# Editing a nanobody against a carrier domain-containing protein

Target sequence, possibly a single domain of the protein: MSEQPTRHQLSDWLREFIGVHLDVPAEEVALDLPLGSLGVDSATTLVLAADLTALLRREIRPAEIFEHPSIEKLAAHLTSPVTQEAAA

Starting nanobody (VHH) sequence: QVQLQESGGGLVQAGGSLRLSCAASGSISGIYMMTWYRQAPGKQREWVATMFSSGKKLYASSVEGRFTLSRDNAKNTVYLQMNSLKPEDTAVYYCNLVRKYTSYWGQGTQVTVSS

Here is the predicted structure of the unmutated complex.
């Protein structure tokens, strides 16, 4: 269970994922803007949910992403102790 | 369409080394990221390491210091050098490639580490 990414690792991973979607370097992806403002649409959100499910070893639904709609909010949510305990 | 082929798995004694390859073929343009996952029998798939398009690398804590990612851009191939292998590293290793609009999975390569 120590095999999950840290908050910092997950933030970096999310920036890279979105950068790949936008075809830009991850360094250009804002951490505090809503994913929709960055250009992430519903189709990309489905891919993100599936890839996060593989990464975190629990089901991540698009609704969970929408509820925490920036990289920093989503990374904080997904690595919180309550969320990680539920994944066990 | 992109196809991924993992290779380099096999049987090795504890303490040994293997190098896995994930070769991508097909219509590859733009930037992408590649991730290695592994799955032991009866266990959930777990994250191992990720290579960013920039070349930045992330490792799970259980493999950091023992596993090293590298990339050959001319071949669209990412390598996982696995040193100091332990029986608990025994698993099928899968690569995943993420690009704009979708992600792809390879079929897996078996790594077996005997004690």
């Amino acid at each position: 269970m120590s095999e999950q990414p840290t908050r910092h690792q997950l933030s970096d991973w999310l920036r890279e994922f979105i950068g790949v979607h936008l075809d830009v370097p991850a360094e250009e992806v804002a951490l505090d803007l809503p994913l929709g403002s960055l250009g992430v649409d519903s189709a990309t959100t489905l891919v993100l949910a599936a890839d996060l499910t593989a990464l975190l070893r629990r089901e991540i639904r698009p609704a969970e992403i929408f509820e925490h709609p920036s990289i920093e909010k989503l990374a904080a949510h997904l690595t919180s102790p309550v969320t990680q305990e539920a994944a066990a | 369409q992109v196809q991924l082929q993992e290779s380099g798995g096999g049987l090795v004694q504890a303490g040994g080394s293997l190098r896995l390859s994930c070769a991508a073929s097909g219509s590859i343009s733009g930037i992408y990221m590649m991730t290695w996952y592994r799955q032991a029998p009866g266990k959930q798939r777990e994250w191992v390491a990720t290579m960013f398009s920039s070349g930045k690398k992330l490792y799970a804590s259980s493999v950091e210091g023992r596993f090293t990612l590298s990339r050959d851009n001319a071949k669209n191939t990412v390598y996982l050098q696995m040193n100091s292998l332990k029986p608990e590293d025994t698993a099928v290793y899968y690569c995943n490639l993420v690009r704009k609009y979708t992600s792809y999975w390879g079929q897996g390569t078996q790594v077996t580490v005997s004690s």

## The site

The site is mostly helical. The target offers hydrophobic side chains at Trp13, Phe17, Val20, Ala54 and Leu55, among the acidic Asp12, Glu16, Asp23 and Asp51. The nanobody meets them with its three CDR loops and part of its framework. Numbering is sequential along each chain, with no antibody scheme.

Every structure and outcome here comes from computation, and none from an experiment. Each mutant is made from and compared with the parent, the best design so far.

## S103T

With S103T in CDR3, predicted affinity rises sharply. Ser103 hydrogen-bonds to target Asp51, and threonine keeps that bond while also packing against the aspartate. Its extra methyl group probably improves the fit without sacrificing the hydroxyl. This mutant becomes the parent.

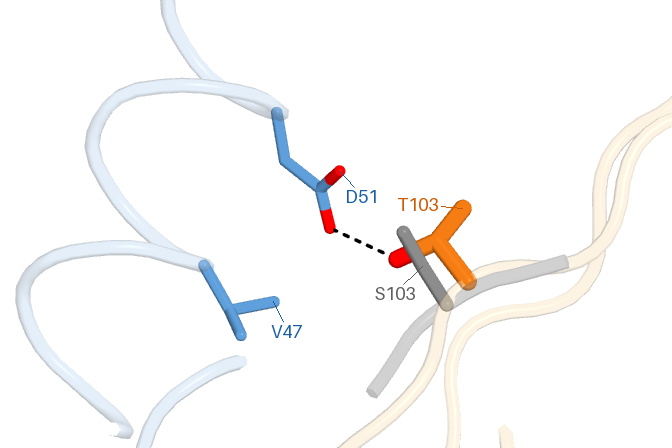
S103T beside target Val47 and Asp51, with the old side chain gray, the new one orange and target residues blue. Dashes in these pictures mark polar contacts in a single prediction; the description keeps to bonds found in a majority of the models.

## Y59S+T103N

Predicted affinity is far lower for Y59S+T103N. In the parent, the backbone of CDR2 Tyr59 bonds to target Gln9, and Thr103 engages target Asp51. The mutant cannot be placed reliably on the target, so its contacts are unknown, and neither edit can be blamed individually.

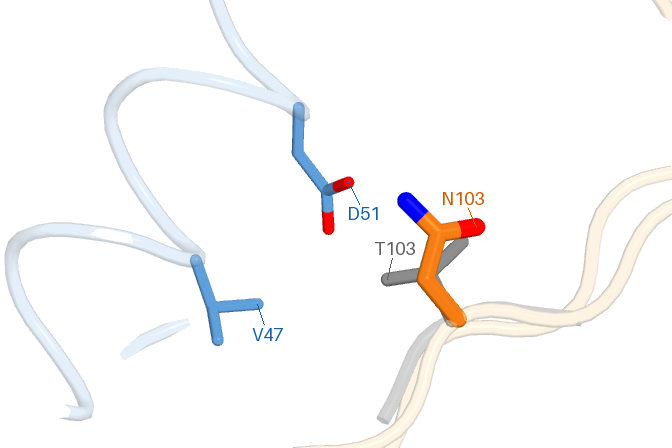
T103N overlaid on the parent's pose, with target Val47 and Asp51.

## I31L+R99A

The modelled interaction gets stronger with I31L+R99A. In CDR1, Leu31 covers target Val20, Asp23 and Val24, as isoleucine does. In CDR3, Arg99 only grazes target Val20 and His21, and alanine grazes just Val20. Nanobody Met33 and Tyr101 actually lose contacts, so the contact changes do not explain the gain. Both edits are carried forward, their separate contributions unknown.

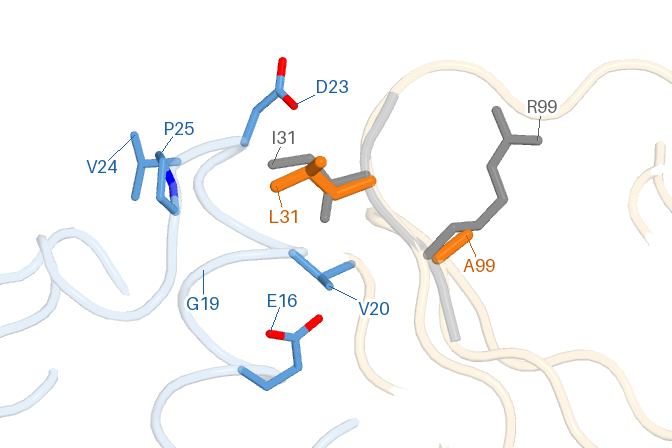
I31L+R99A with target Glu16, Gly19, Val20, Asp23, Val24 and Pro25.

## T50D+F52D

T50D+F52D underperforms badly in silico. In the parent's CDR2, Thr50 lightly contacts target Trp13, while Phe52 lies against target Asp12, Trp13 and Glu16. No dependable binding geometry emerges for the mutant. Its carboxylates would plausibly repel these acids and cover the tryptophan poorly.

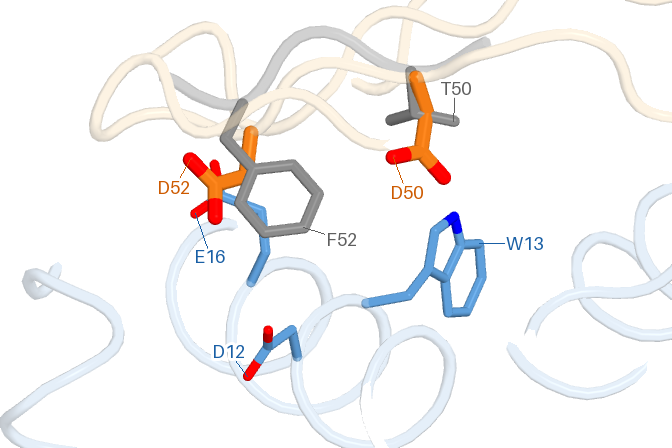
T50D+F52D overlaid on the parent's pose, with target Asp12, Trp13 and Glu16.

## Y32L

Y32L in CDR1 makes predicted affinity fall steeply. Tyr32 only brushes target Glu16 and Val20, and leucine brushes Val20 alone. Contacts shift elsewhere too: nanobody Leu31 loses target Val24, while CDR3 gains packing against target Val20 and Asp23. The tyrosine may therefore help shape the loops.

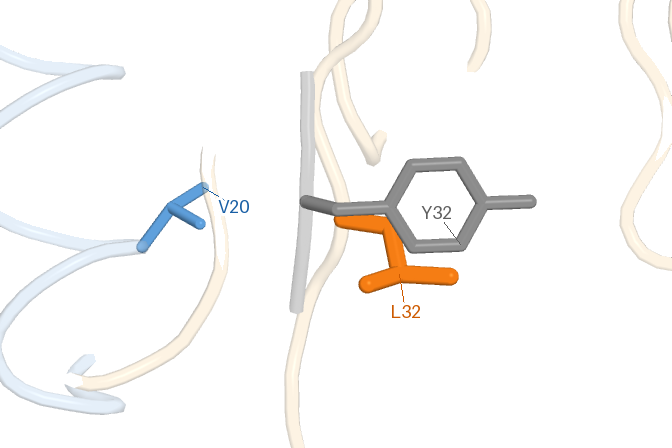
Y32L beside target Val20.

## L31R+L58P

The modelled interaction gets much weaker with L31R+L58P. Arg31 retains leucine's packing, reaches target Pro25, forms a salt bridge with target Asp23 and adds hydrogen bonds. Pro58, however, loses the hold that Leu58 has on target Gln9. Proline lacks a backbone NH and may distort the CDR2 strand, although the pair does not isolate it. Extra contacts at one position do not guarantee a better design.

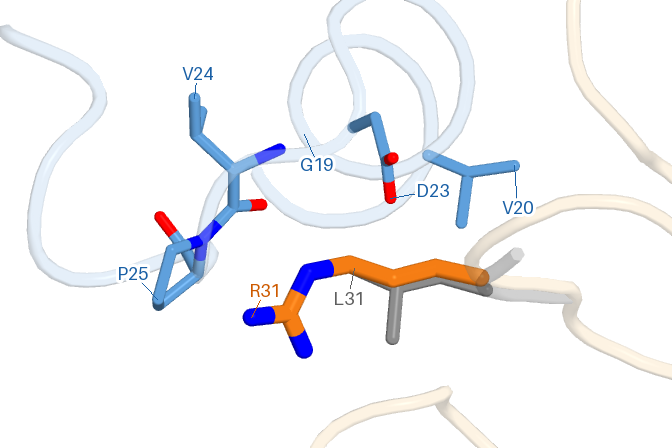
L31R with target Gly19, Val20, Asp23, Val24 and Pro25.

## T102G

Predicted affinity is lower with T102G in CDR3. Neither threonine nor glycine holds a consistent contact with the target. Framework contacts shift around target Glu3 and Arg57, but offer no clear explanation.

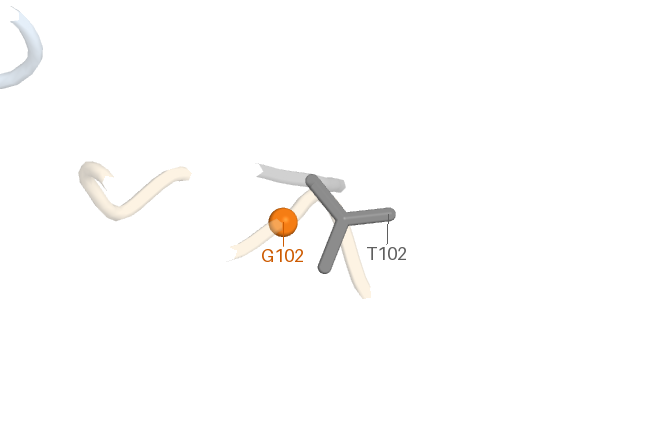
T102G, with no target residue near enough to draw.

## F52L

F52L outperforms the parent in silico. Leucine packs against the same target residues as phenylalanine: Asp12, Trp13 and Glu16. Nearby, nanobody Ser54 gains backbone and side-chain hydrogen bonds to Glu16. The smaller hydrophobic side chain may let CDR2 settle around that carboxylate. The edit joins the parent.

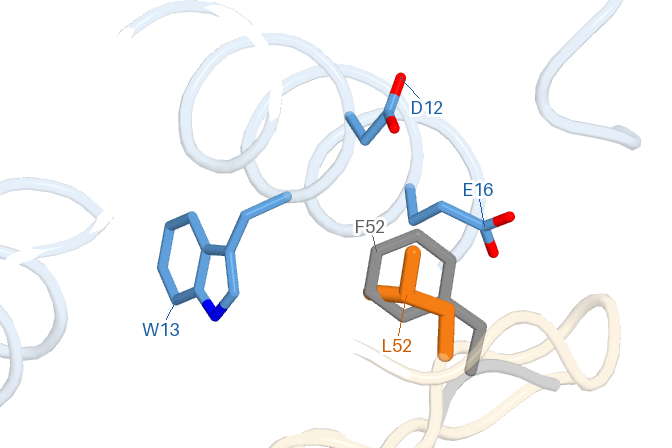
F52L with target Asp12, Trp13 and Glu16.

## Y32L

When Y32L is made in this new parent, predicted affinity falls. The tyrosine's glancing contact with target Val20 disappears, and nanobody Leu52 no longer rests on target Trp13. This again suggests that Tyr32 helps position other residues.

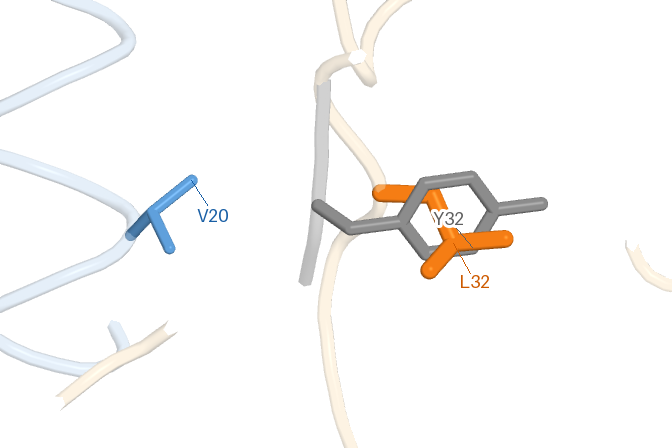
Y32L near target Val20.

## Y32L+S53V

Y32L+S53V gives a far weaker modelled interaction. Leu32 loses touch with target Val20. Val53 keeps the backbone hydrogen bond to target Glu16 but lacks the hydroxyl for serine's side-chain bond. The drop exceeds that of Y32L alone, so this hydroxyl may matter once Tyr32 is gone.

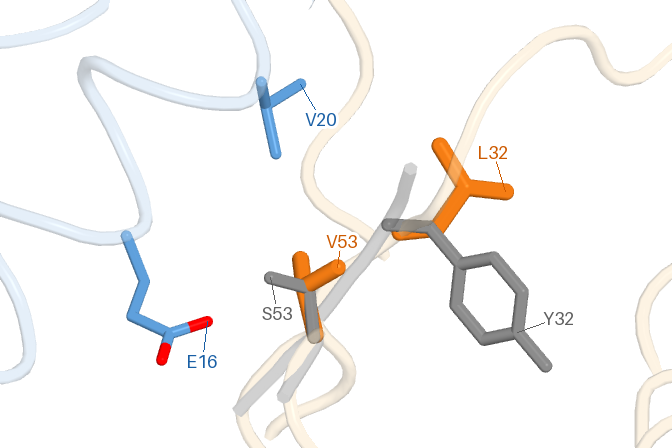
Y32L+S53V with target Glu16 and Val20.

## Y101V

Y101V leaves predicted affinity about the same. Tyr101 in CDR3 only skims target His21 and Val47, and valine makes no persistent contact. The ring appears dispensable, but with nothing gained the parent keeps it.

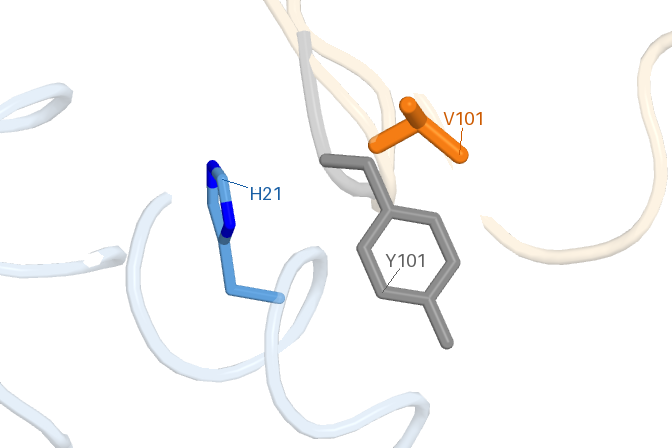
Y101V beside target His21.

## V98G

With V98G, the modelled interaction gets weaker. Val98 in CDR3 sits against target Phe17, whereas glycine loses that packing and only grazes target Val20 and His21. Nanobody Lys100 also stops packing against His21. Valine probably both covers the aromatic ring and steadies the loop.

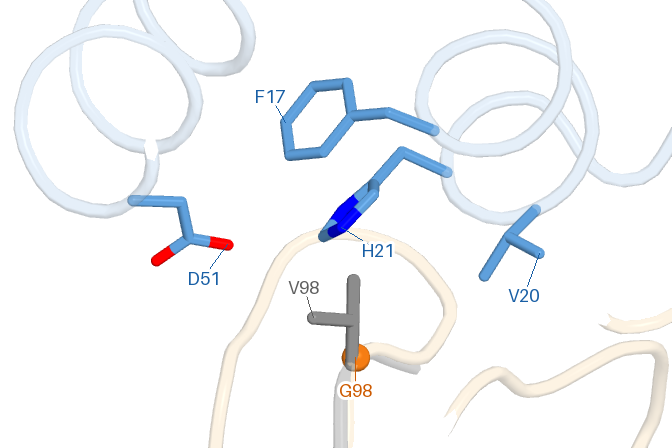
V98G with target Phe17, Val20, His21 and Asp51.

## Y32L+V98G

Predicted affinity is far lower for Y32L+V98G. Position 32 stays in faint contact with target Val20, but CDR3 again loses its packing against target Phe17 and His21. Nanobody Lys100 now meets target Asp23, and nanobody Tyr101 forms a backbone bond with His21. Despite these additions, the pair costs more than either edit alone.

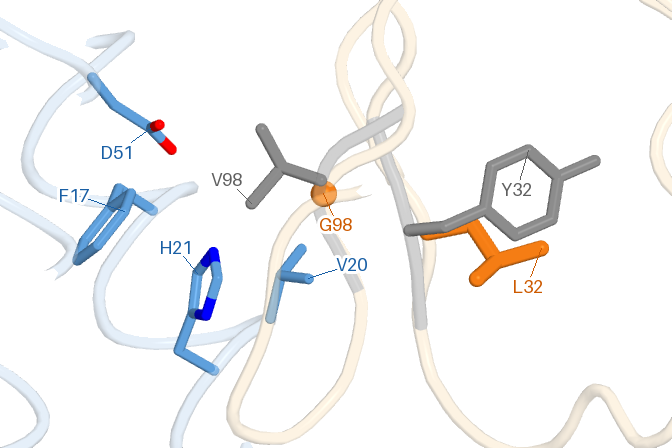
Y32L+V98G with target Phe17, Val20, His21 and Asp51.

## L52R

L52R underperforms by a wide margin in silico. Leucine's packing against target Asp12, Trp13 and Glu16 gives way to a complex too uncertain to interpret. Arginine might seem suited to those acids, but the variants tried here suggest that covering Trp13 calls for an uncharged, hydrophobic side chain.

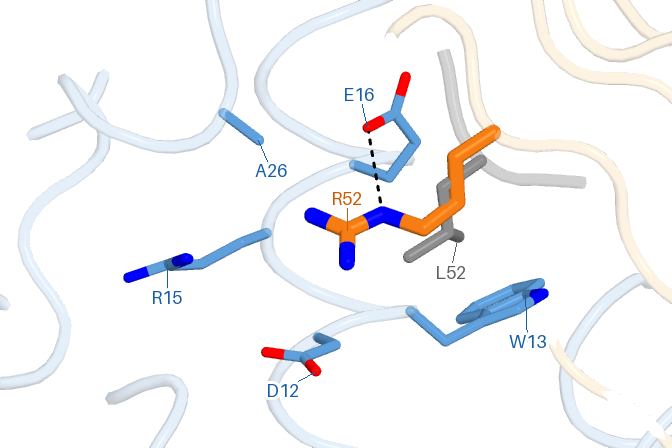
L52R with target Asp12, Trp13, Arg15, Glu16 and Ala26.

## V98N

Predicted affinity falls with V98N. Like valine, asparagine packs against target Phe17, and it adds a hydrogen bond to target Asp51. Yet nanobody Lys100 loses target His21, just as with glycine. A branched, nonpolar residue may be better at both matching Phe17 and holding CDR3 in place.

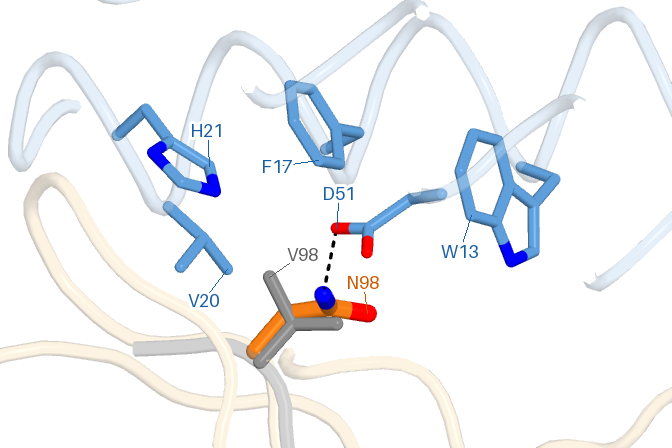
V98N with target Trp13, Phe17, Val20, His21 and Asp51.

## T102G

In the current parent, T102G leaves the modelled interaction essentially unchanged. Only a marginal contact between Thr102 and target His21 is lost. The same edit lowers predicted affinity in the Phe52 parent, so its effect seems to depend on background. Threonine stays.

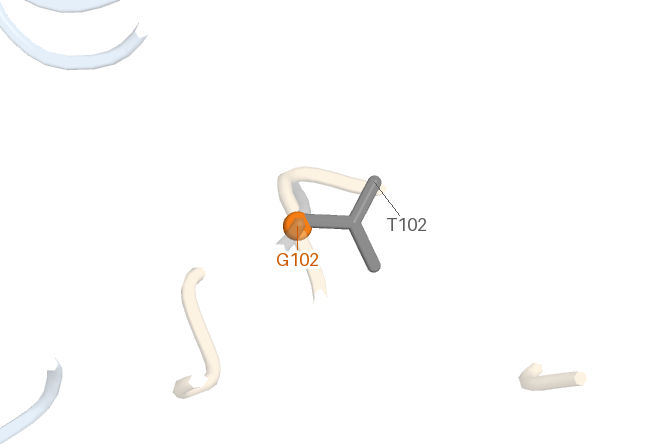
T102G, with no target residue within drawing range.

## S53V

S53V alone performs about as well as the parent in silico. The side-chain bond to target Glu16 goes, while the backbone bond remains. Nanobody Ser54 still bonds to that glutamate, which may make the Ser53 hydroxyl expendable while Tyr32 is present. The edit is not kept.

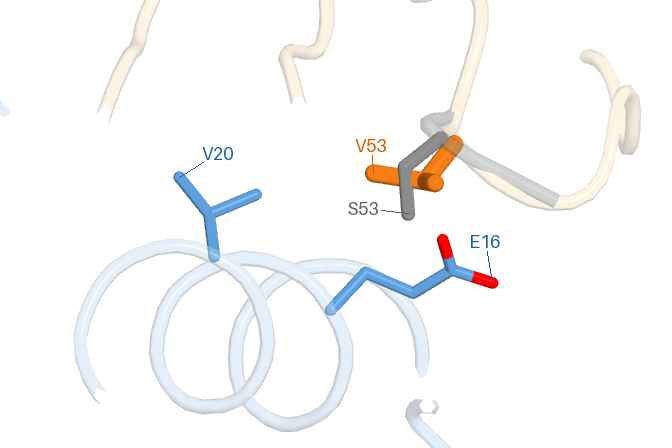
S53V with target Glu16 and Val20.

## L52F+V98G

Predicted affinity falls sharply with L52F+V98G. Phe52 contacts the same residues as leucine, but nanobody Ser54 loses its bonds to target Glu16. With Gly98, CDR3 again gives up packing against target Phe17 and His21. Both losses agree with the single-edit comparisons.

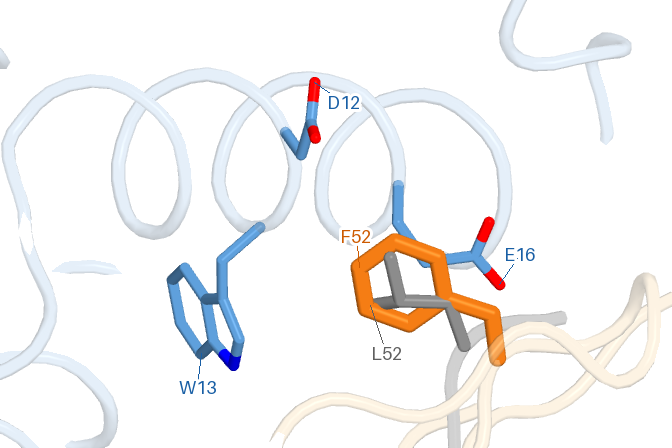
L52F with target Asp12, Trp13 and Glu16.

## A99M

Predicted affinity holds roughly steady with A99M. Alanine lightly touches target Val20 and His21, while methionine bonds to His21 through its own backbone. The longer side chain brings no evident benefit, and alanine stays.

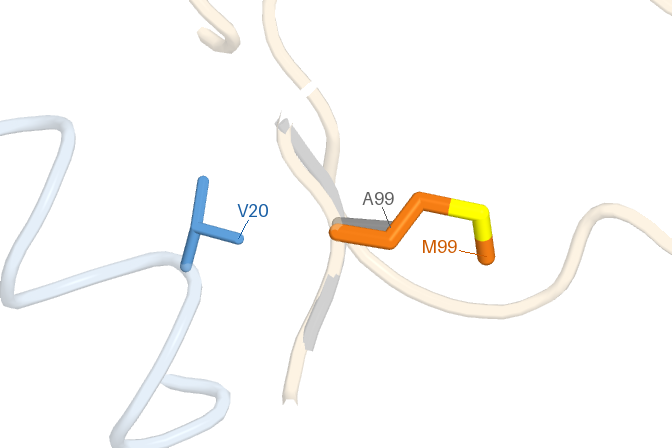
A99M beside target Val20.

## The resulting design

The best design carries I31L+F52L+R99A+S103T. Its predicted affinity is far higher than that of the starting nanobody, and its interface is modelled with confidence.

Final sequence: QVQLQESGGGLVQAGGSLRLSCAASGSISGLYMMTWYRQAPGKQREWVATMLSSGKKLYASSVEGRFTLSRDNAKNTVYLQMNSLKPEDTAVYYCNLVAKYTTYWGQGTQVTVSS

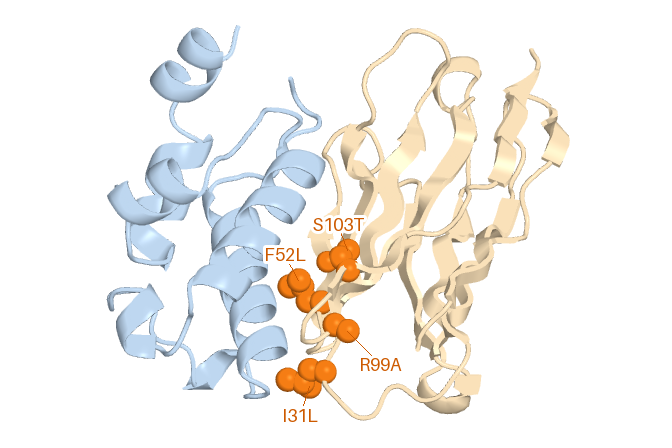
The whole complex, with the target pale blue, the nanobody pale orange and side chains that differ from the start as orange spheres.

## What this target wants from a binder

The predictions favor hydrophobic cover for the target's exposed nonpolar residues. Nanobody Leu52 sits on target Trp13, nanobody Val98 on target Phe17, and nanobody Leu31 on target Val20 and Val24. Nanobody Met33 spans much of this patch. Framework Tyr37, Trp47 and Trp105 together cover target Ala54 and Leu55, although neither they nor Met33 are tested by an edit.

Around this core, the favored design meets the target's acids with polar groups. Nanobody Thr103 both bonds to and packs against target Asp51, nanobody Ser53 and Ser54 bond to target Glu16, and nanobody Lys56 pairs with target Asp12.

The predictions also favor keeping nanobody Tyr32 despite its sparse contacts, whereas positions 99 and 101 tolerate the substitutions tried. They argue against charge at position 52, against glycine or asparagine at 98, and against the pairs Y59S+T103N, T50D+F52D and L31R+L58P.